Side-chain choices for a minibinder against a YCII-related protein

The target, a YCII-related domain-containing protein from Actinomycetes: MSVYAVEYTYVAETAAARDQHRPEHRNWLSSQVEAGKILVSGPYPDGSGALIIFRAETIEELEDLLTQDPFAIQGCITGHQIKAWNPIIGLLKEYL

The starting minibinder, 92 residues long: NAVLRSIYSQSGFREFVMKRYKAEDPEDDRYRERAIELFRRARAAAKRGEAGREELRALYEELYALFAEGGKKYPVFKNYAKQARVILEQLQ

Predicted complex (target, then binder):
């Protein structure tokens, strides 16, 4: 089990679609939190993207999980990046 | 080339999303099935680096046209058309 920082990138042209699908996106995020797969998630205040901290066994598992996000299904995400991330300092260090 | 590596990754992710997208309307399946093939070819072209750049651009023009046409009936495809246009801009 490893921790990953996932960054979503948005463009202004999909803002309306994100508003339309945000309830189901947030429901999906909440279910992943309940399953212990997401540690924290939040959008950037300027609307350019979001940061989501995941736990997964492999990047392949994580990529598959991301395909289930209603935002991915509905084409609301322009791109994403995944970086292995070590929360060695702070409240998340117990999940390392 | 960071741009081509990014497009390689995005093309693969979109292929995965389309493979898992379960459309109830048969017309959505037509767009989905064609998109899967185009994204697969786009990922292969991007993997070839600069040698594949012109083919990659042509494939993304096909993806744009496919999703723009599908977007006339299905709003989800309008979003994919917008994403394809962003990729085309990066390939200039």
């Amino acid at each position: 089990m490893s921790v990953y920082a996932v960054e979503y990138t948005y463009v202004a042209e999909t803002a309306a679609a994100r508003d339309q699908h945000r309830p189901e996106h947030r429901n999906w995020l909440s279910s992943q939190v309940e399953a212990g797969k997401i540690l924290v998630s939040g959008p950037y205040p300027d609307g350019s993207g979001a940061l989501i901290i995941f736990r997964a066994e492999t990047i392949e598992e994580l990529e598959d999980l991301l395909t289930q996000d209603p935002f991915a299904i509905q084409g609301c995400i322009t791109g994403h990046q995944i970086k292995a991330w070590n929360p060695i300092i702070g409240l998340l260090k117990e999940y390392l | 080339n960071a741009v081509l590596r990014s497009i390689y990754s995005q093309s693969g992710f979109r292929e995965f999303v389309m493979k898992r997208y379960k459309a109830e309307d048969p017309e959505d399946d037509r767009y989905r099935e064609r998109a899967i093939e185009l994204f697969r070819r786009a990922r292969a072209a991007a993997k070839r680096g600069e040698a594949g750049r012109e083919e990659l651009r042509a494939l993304y023009e096909e993806l744009y046209a496919l999703f723009a046409e599908g977007g006339k009936k299905y709003p989800v495809f309008k979003n994919y058309a917008k994403q394809a246009r962003v990729i085309l801009e990066q390939l200039q």

The site takes in the target's helical stretch from E60 to Q74, the loop and strand that continue to H80, and a neighbouring patch around E13 and T14. The binder's helix 1 lies across target T67, A72 and H80, while its helix 4 faces target E13, T14 and the segment from A72 to T78. All structures and binding effects described here are computed, and none has been measured.

1. What does Q10R do in the binder's helix 1? Predicted binding is weaker. Glutamine rests against target G79 and hydrogen-bonds to the backbone of H80. The arginine variant cannot be placed reliably, so loss of that bond is only a possible explanation. The starting design remains the parent sequence, against which the next substitution is judged.

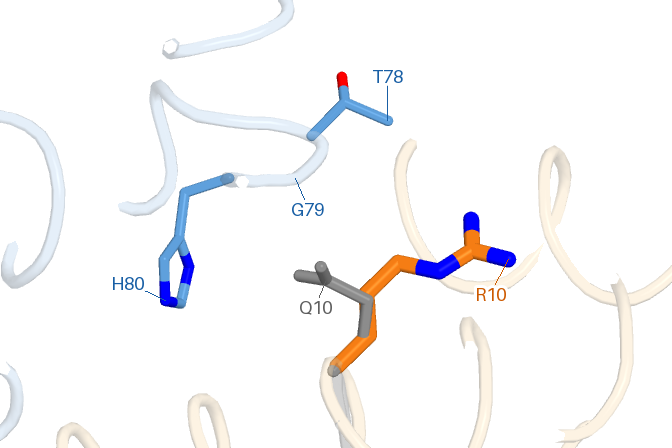
Q10R overlaid on the parent pose, with the old side chain gray, the new one orange and target T78, G79 and H80 blue. In every panel, a dashed line is a polar contact in that particular model; some don't hold up in repeat predictions, and the text doesn't count them.

2. How does N79D fare in helix 4? It ranks far worse. Asparagine touches target T14 and G75 and hydrogen-bonds to the backbone of Q74. No dependable pose emerges for the variant, but a negative charge may be costly so near backbone carbonyls and target E13.

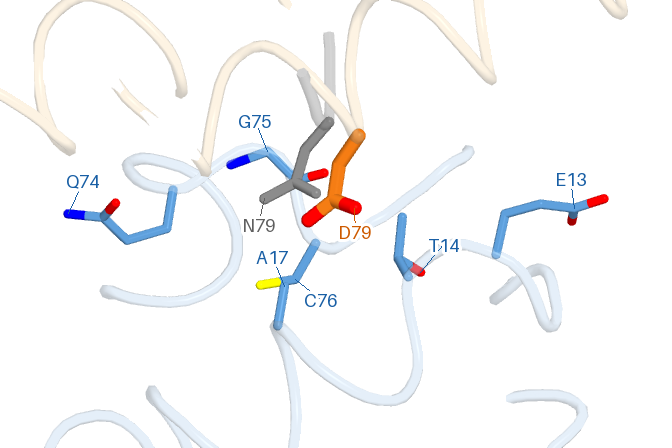
N79D overlaid on the parent pose, near target E13, T14, Q74 and G75.

3. What if Q83N shortens an amide side chain in the same helix? The design is predicted to bind better. Asparagine keeps glutamine's hydrogen bonds to the backbone of target G75 and I77, and trades packing against G75 and T78 for a hydrogen bond to T78. The shorter reach may suit this loop, although binder Q10 and R14 each give up a contact. Q83N enters the parent sequence.

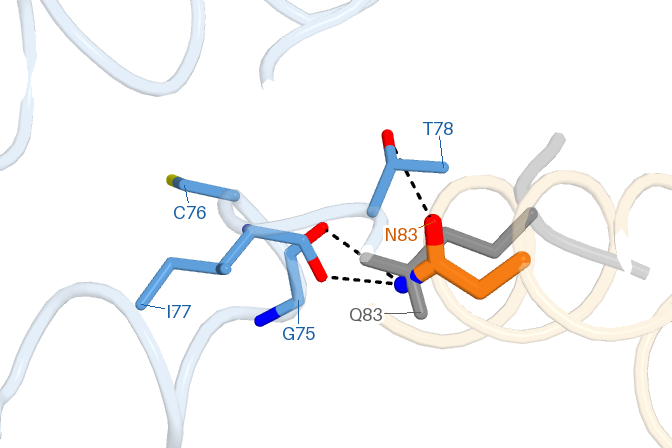
Q83N beside target G75, I77 and T78.

4. With N83 in place, how does Q10R compare? It comes out behind in the prediction. Arginine lies against target G79 but gives up glutamine's hydrogen bonds to the backbone and side chain of H80. Binder R14 regains a bond to the backbone of target I77, which apparently does not compensate.

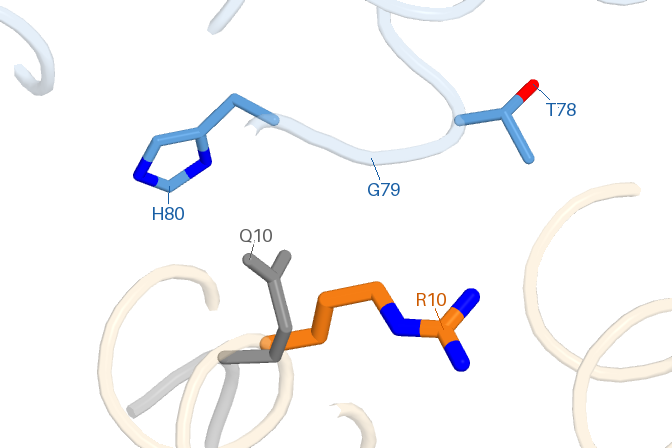
Q10R beside target T78, G79 and H80.

5. What follows from R20L, farther along helix 1? Predicted binding is far weaker. Arginine forms a salt bridge with target D64, hydrogen-bonds to T67 and leans on T67 and Q68. Leucine can make neither polar interaction, which is a plausible cause, though the variant's pose is too uncertain to inspect.

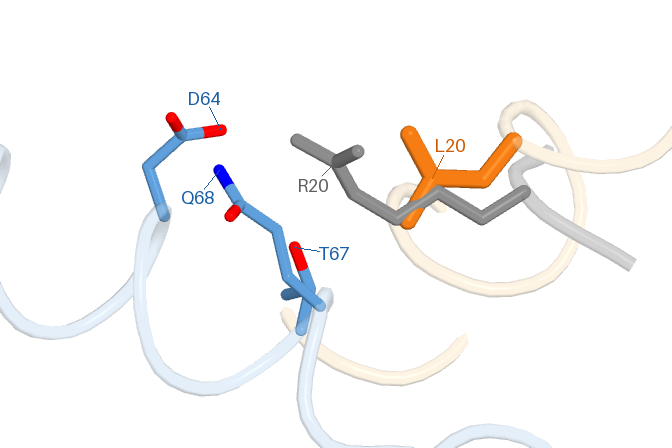
R20L overlaid on the parent pose, near target D64, T67 and Q68.

6. How does the target respond to K82V in helix 4? The variant is predicted to bind far more tightly. Valine keeps lysine's packing against target E13 but loses the hydrogen bond to its backbone, and binder N83 loses its bond to target T78. Meanwhile, binder R85 gains a salt bridge with target E13. Perhaps the compact, neutral valine leaves that glutamate free for a better-placed partner. The parent sequence now carries K82V/Q83N.

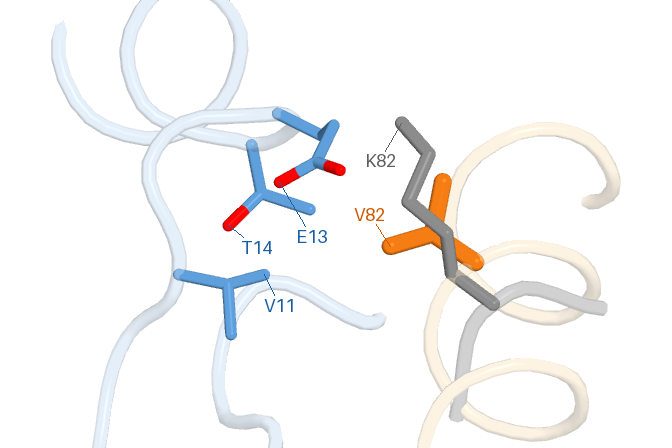
K82V beside target V11, E13 and T14.

7. Does R14K, one positive side chain for another, make a difference? The ranking is about the same. Arginine hydrogen-bonds to the backbone of target T78, whereas lysine only grazes I77 and T78. Binder Y80 gains a bond to the backbone of target A72, so the loss may be either offset or unimportant. The parent sequence keeps R14.

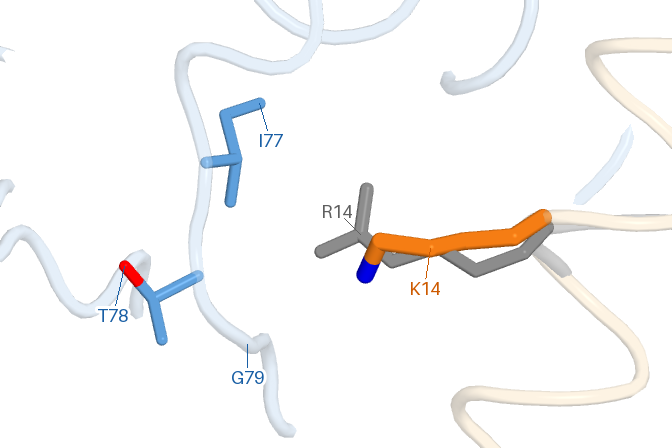
R14K beside target I77, T78 and G79.

8. What about D25N, which removes a charge from a binder loop? Predicted binding is essentially unchanged. Neither residue holds a lasting contact with the target, which probably explains the result. Elsewhere, binder Y80 picks up packing against target I73 and binder N83 a hydrogen bond to target T78, without evident benefit. D25 stays.

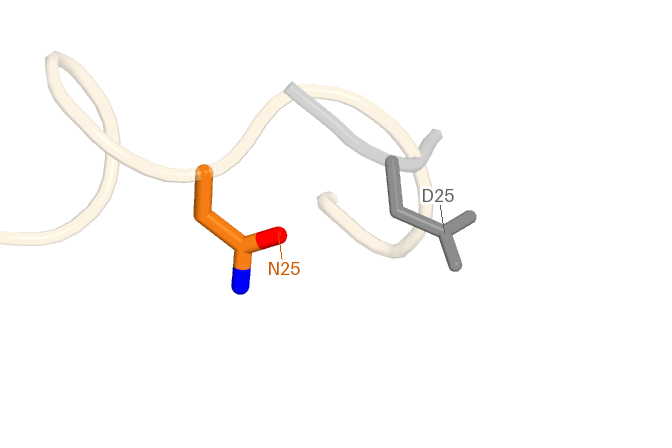
D25N with the old binder overlaid on the new pose and no target residue near enough to draw.

9. Where does F13I leave the design? It ranks worse. The phenylalanine ring in helix 1 spans target L66, T67, A72 and H80, while isoleucine reaches only L66 and H80. Binder S9 gains a hydrogen bond to target H80, but this largely nonpolar patch seems to reward the broader cover of a ring.

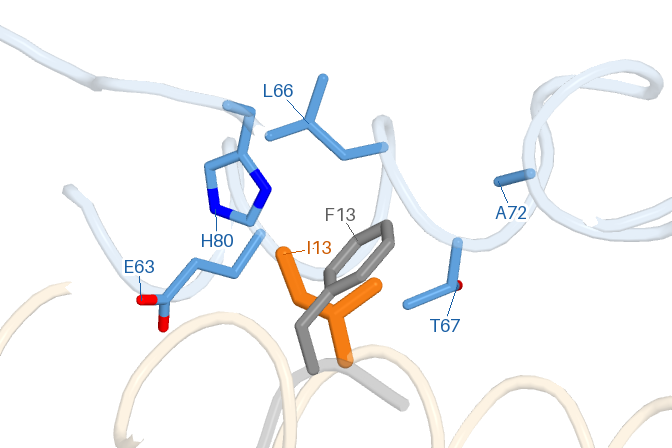
F13I among target L66, T67, A72 and H80.

10. What happens when N83H brings a ring up to the target's loop? The design is predicted to bind more weakly. Histidine rests on target T78 without asparagine's hydrogen bonds to the backbone of G75 and I77. Together with round 3, this suggests that both the amide group and its reach matter.

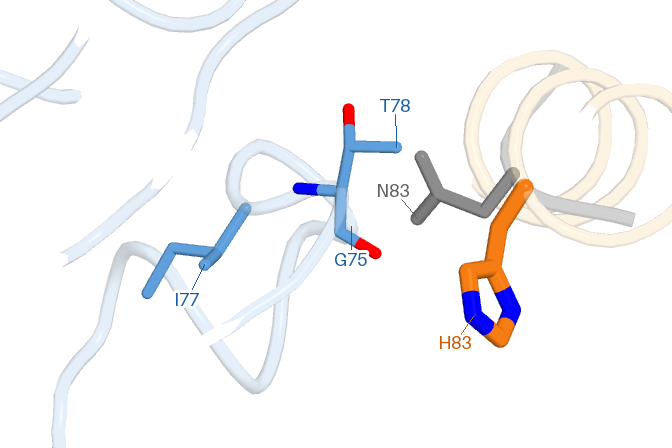
N83H beside target G75, I77 and T78.

11. How does a small polar side chain, R20S, perform? It falls behind the parent sequence in the prediction. Serine scarcely reaches target T67, and arginine's salt bridge with D64 and packing along T67 and Q68 disappear. Polarity alone seems insufficient here.

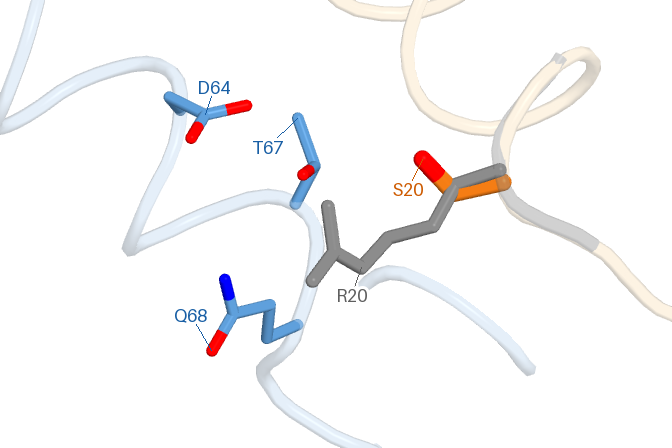
R20S beside target D64, T67 and Q68.

12. And R14Y, an aromatic residue facing the target's strand? The prediction puts it about level with the parent sequence, which keeps R14. Like arginine, tyrosine hydrogen-bonds to the backbone of target T78. Other contacts shift: binder V17 meets target I73, binder Y80 bonds to the backbone of target A72, and binder N83 exchanges its bond to target I77 for one to T78. As in round 7, position 14 looks tolerant.

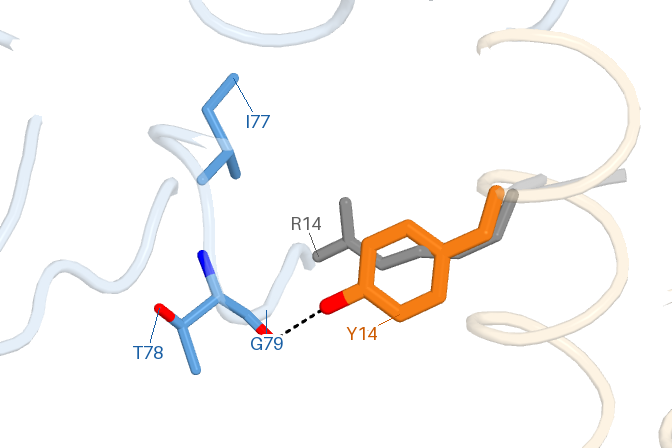
R14Y beside target I77, T78 and G79.

13. What does R20L do now that the binder has V82? It is predicted to bind worse. Leucine preserves the packing against target T67 and Q68 but lacks the salt bridge with D64. Since leucine and serine both fall short, the charge pair is probably an important part of arginine's contribution.

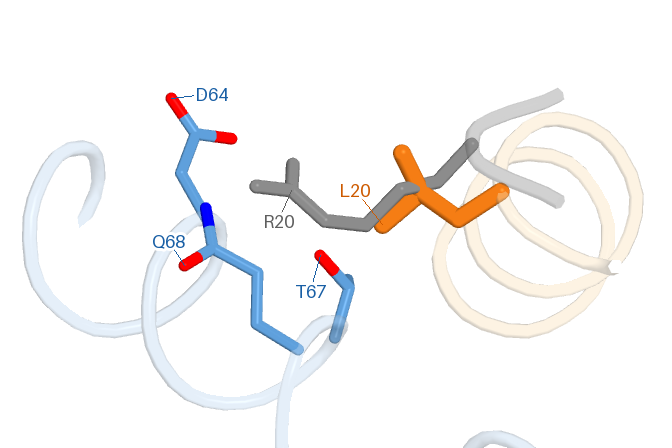
R20L beside target D64, T67 and Q68.

14. What comes of F16R, which replaces a ring in helix 1 with a charge? Predicted binding is stronger. Phenylalanine touches target T67, while arginine lies along E63 and D64 and forms a salt bridge with D64. Binder Y80 also gains packing against target I73. A flexible, polar side chain may suit this acidic edge better than an aromatic one. F16R joins the parent sequence.

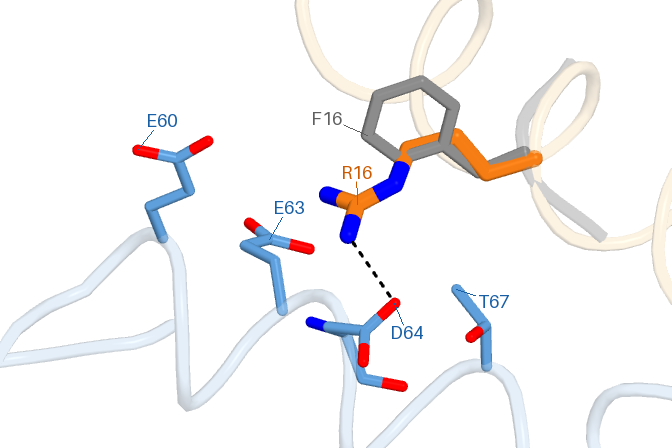
F16R beside target E60, E63, D64 and T67.

15. Suppose R16E reverses that charge: what then? The design ranks about the same. Glutamate only brushes target T67, losing the packing against E63 and D64 along with the salt bridge. That bridge therefore explains round 14 poorly. Replacing phenylalanine with something polar may be what counts, but the contacts do not settle it. R16 is retained.

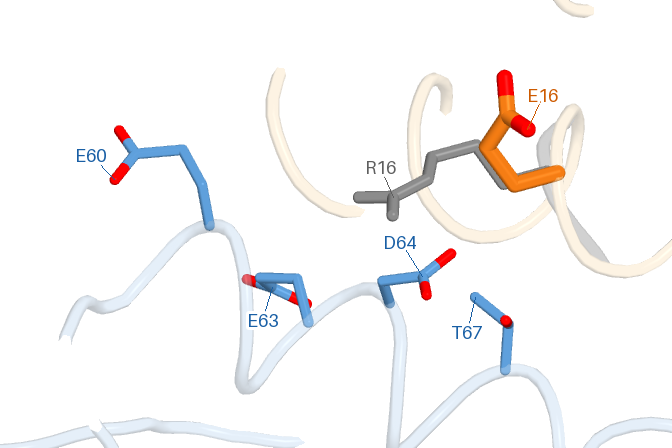
R16E beside target E60, E63, D64 and T67.

16. How does N79M play out in helix 4? Predicted binding holds roughly steady, and the parent sequence keeps N79. Methionine loses the hydrogen bond to the backbone of target Q74, still touches T14 and G75, and extends to A17. Binder R16 also moves its salt bridge from target D64 to E63. Added packing may replace the lost bond, which suggests that aspartate's difficulty in round 2 lies in its charge.

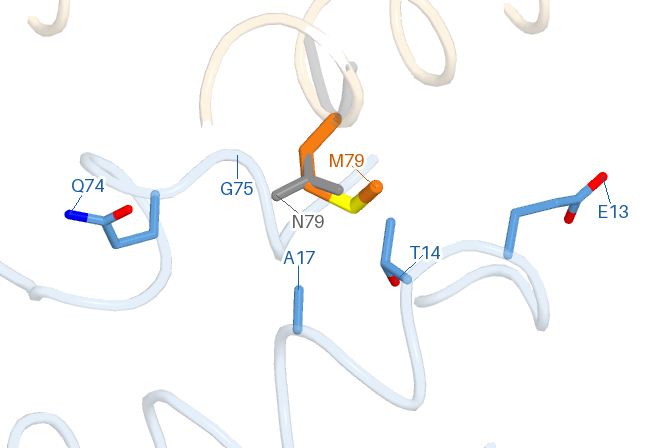
N79M beside target T14, A17, Q74 and G75.

The best design overall carries F16R/K82V/Q83N. It ranks far better than the start, and its interface is modelled with confidence.

Its sequence: NAVLRSIYSQSGFRERVMKRYKAEDPEDDRYRERAIELFRRARAAAKRGEAGREELRALYEELYALFAEGGKKYPVFKNYAVNARVILEQLQ

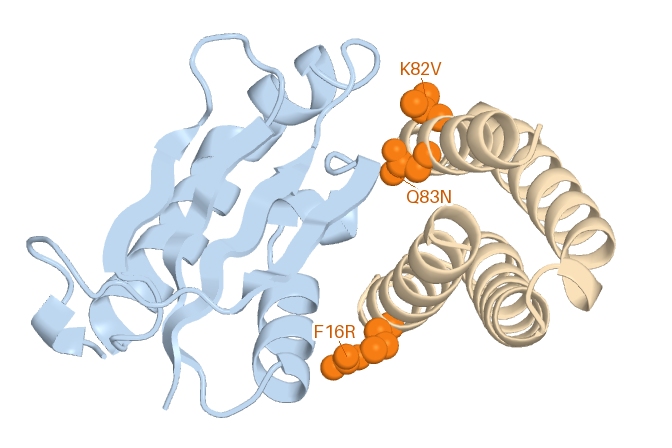
The final complex, with the target pale blue, the binder pale orange and the side chains changed by F16R/K82V/Q83N as orange spheres.

So what does this target want from a binder? On helix 1, the predictions favor Q10 to hydrogen-bond with target H80, the broad ring of F13 over target L66, T67 and A72, and R20 to pair with target D64. Binder position 16 does well with arginine or glutamate in place of phenylalanine, and position 14 accepts arginine, lysine or tyrosine.

On helix 4, they favor the short amide of N83 against the backbone of target G75 and I77, and a compact V82, with binder R85 supplying the salt bridge to target E13. Binder position 79 is best left neutral, as asparagine or methionine. Binder V17, V76, Y80 and V86 also line the modelled interface, though no round tests them.

The substitutions to avoid, because predicted binding weakens, are those that put arginine at binder position 10, isoleucine at 13, leucine or serine at 20, aspartate at 79 or histidine at 83.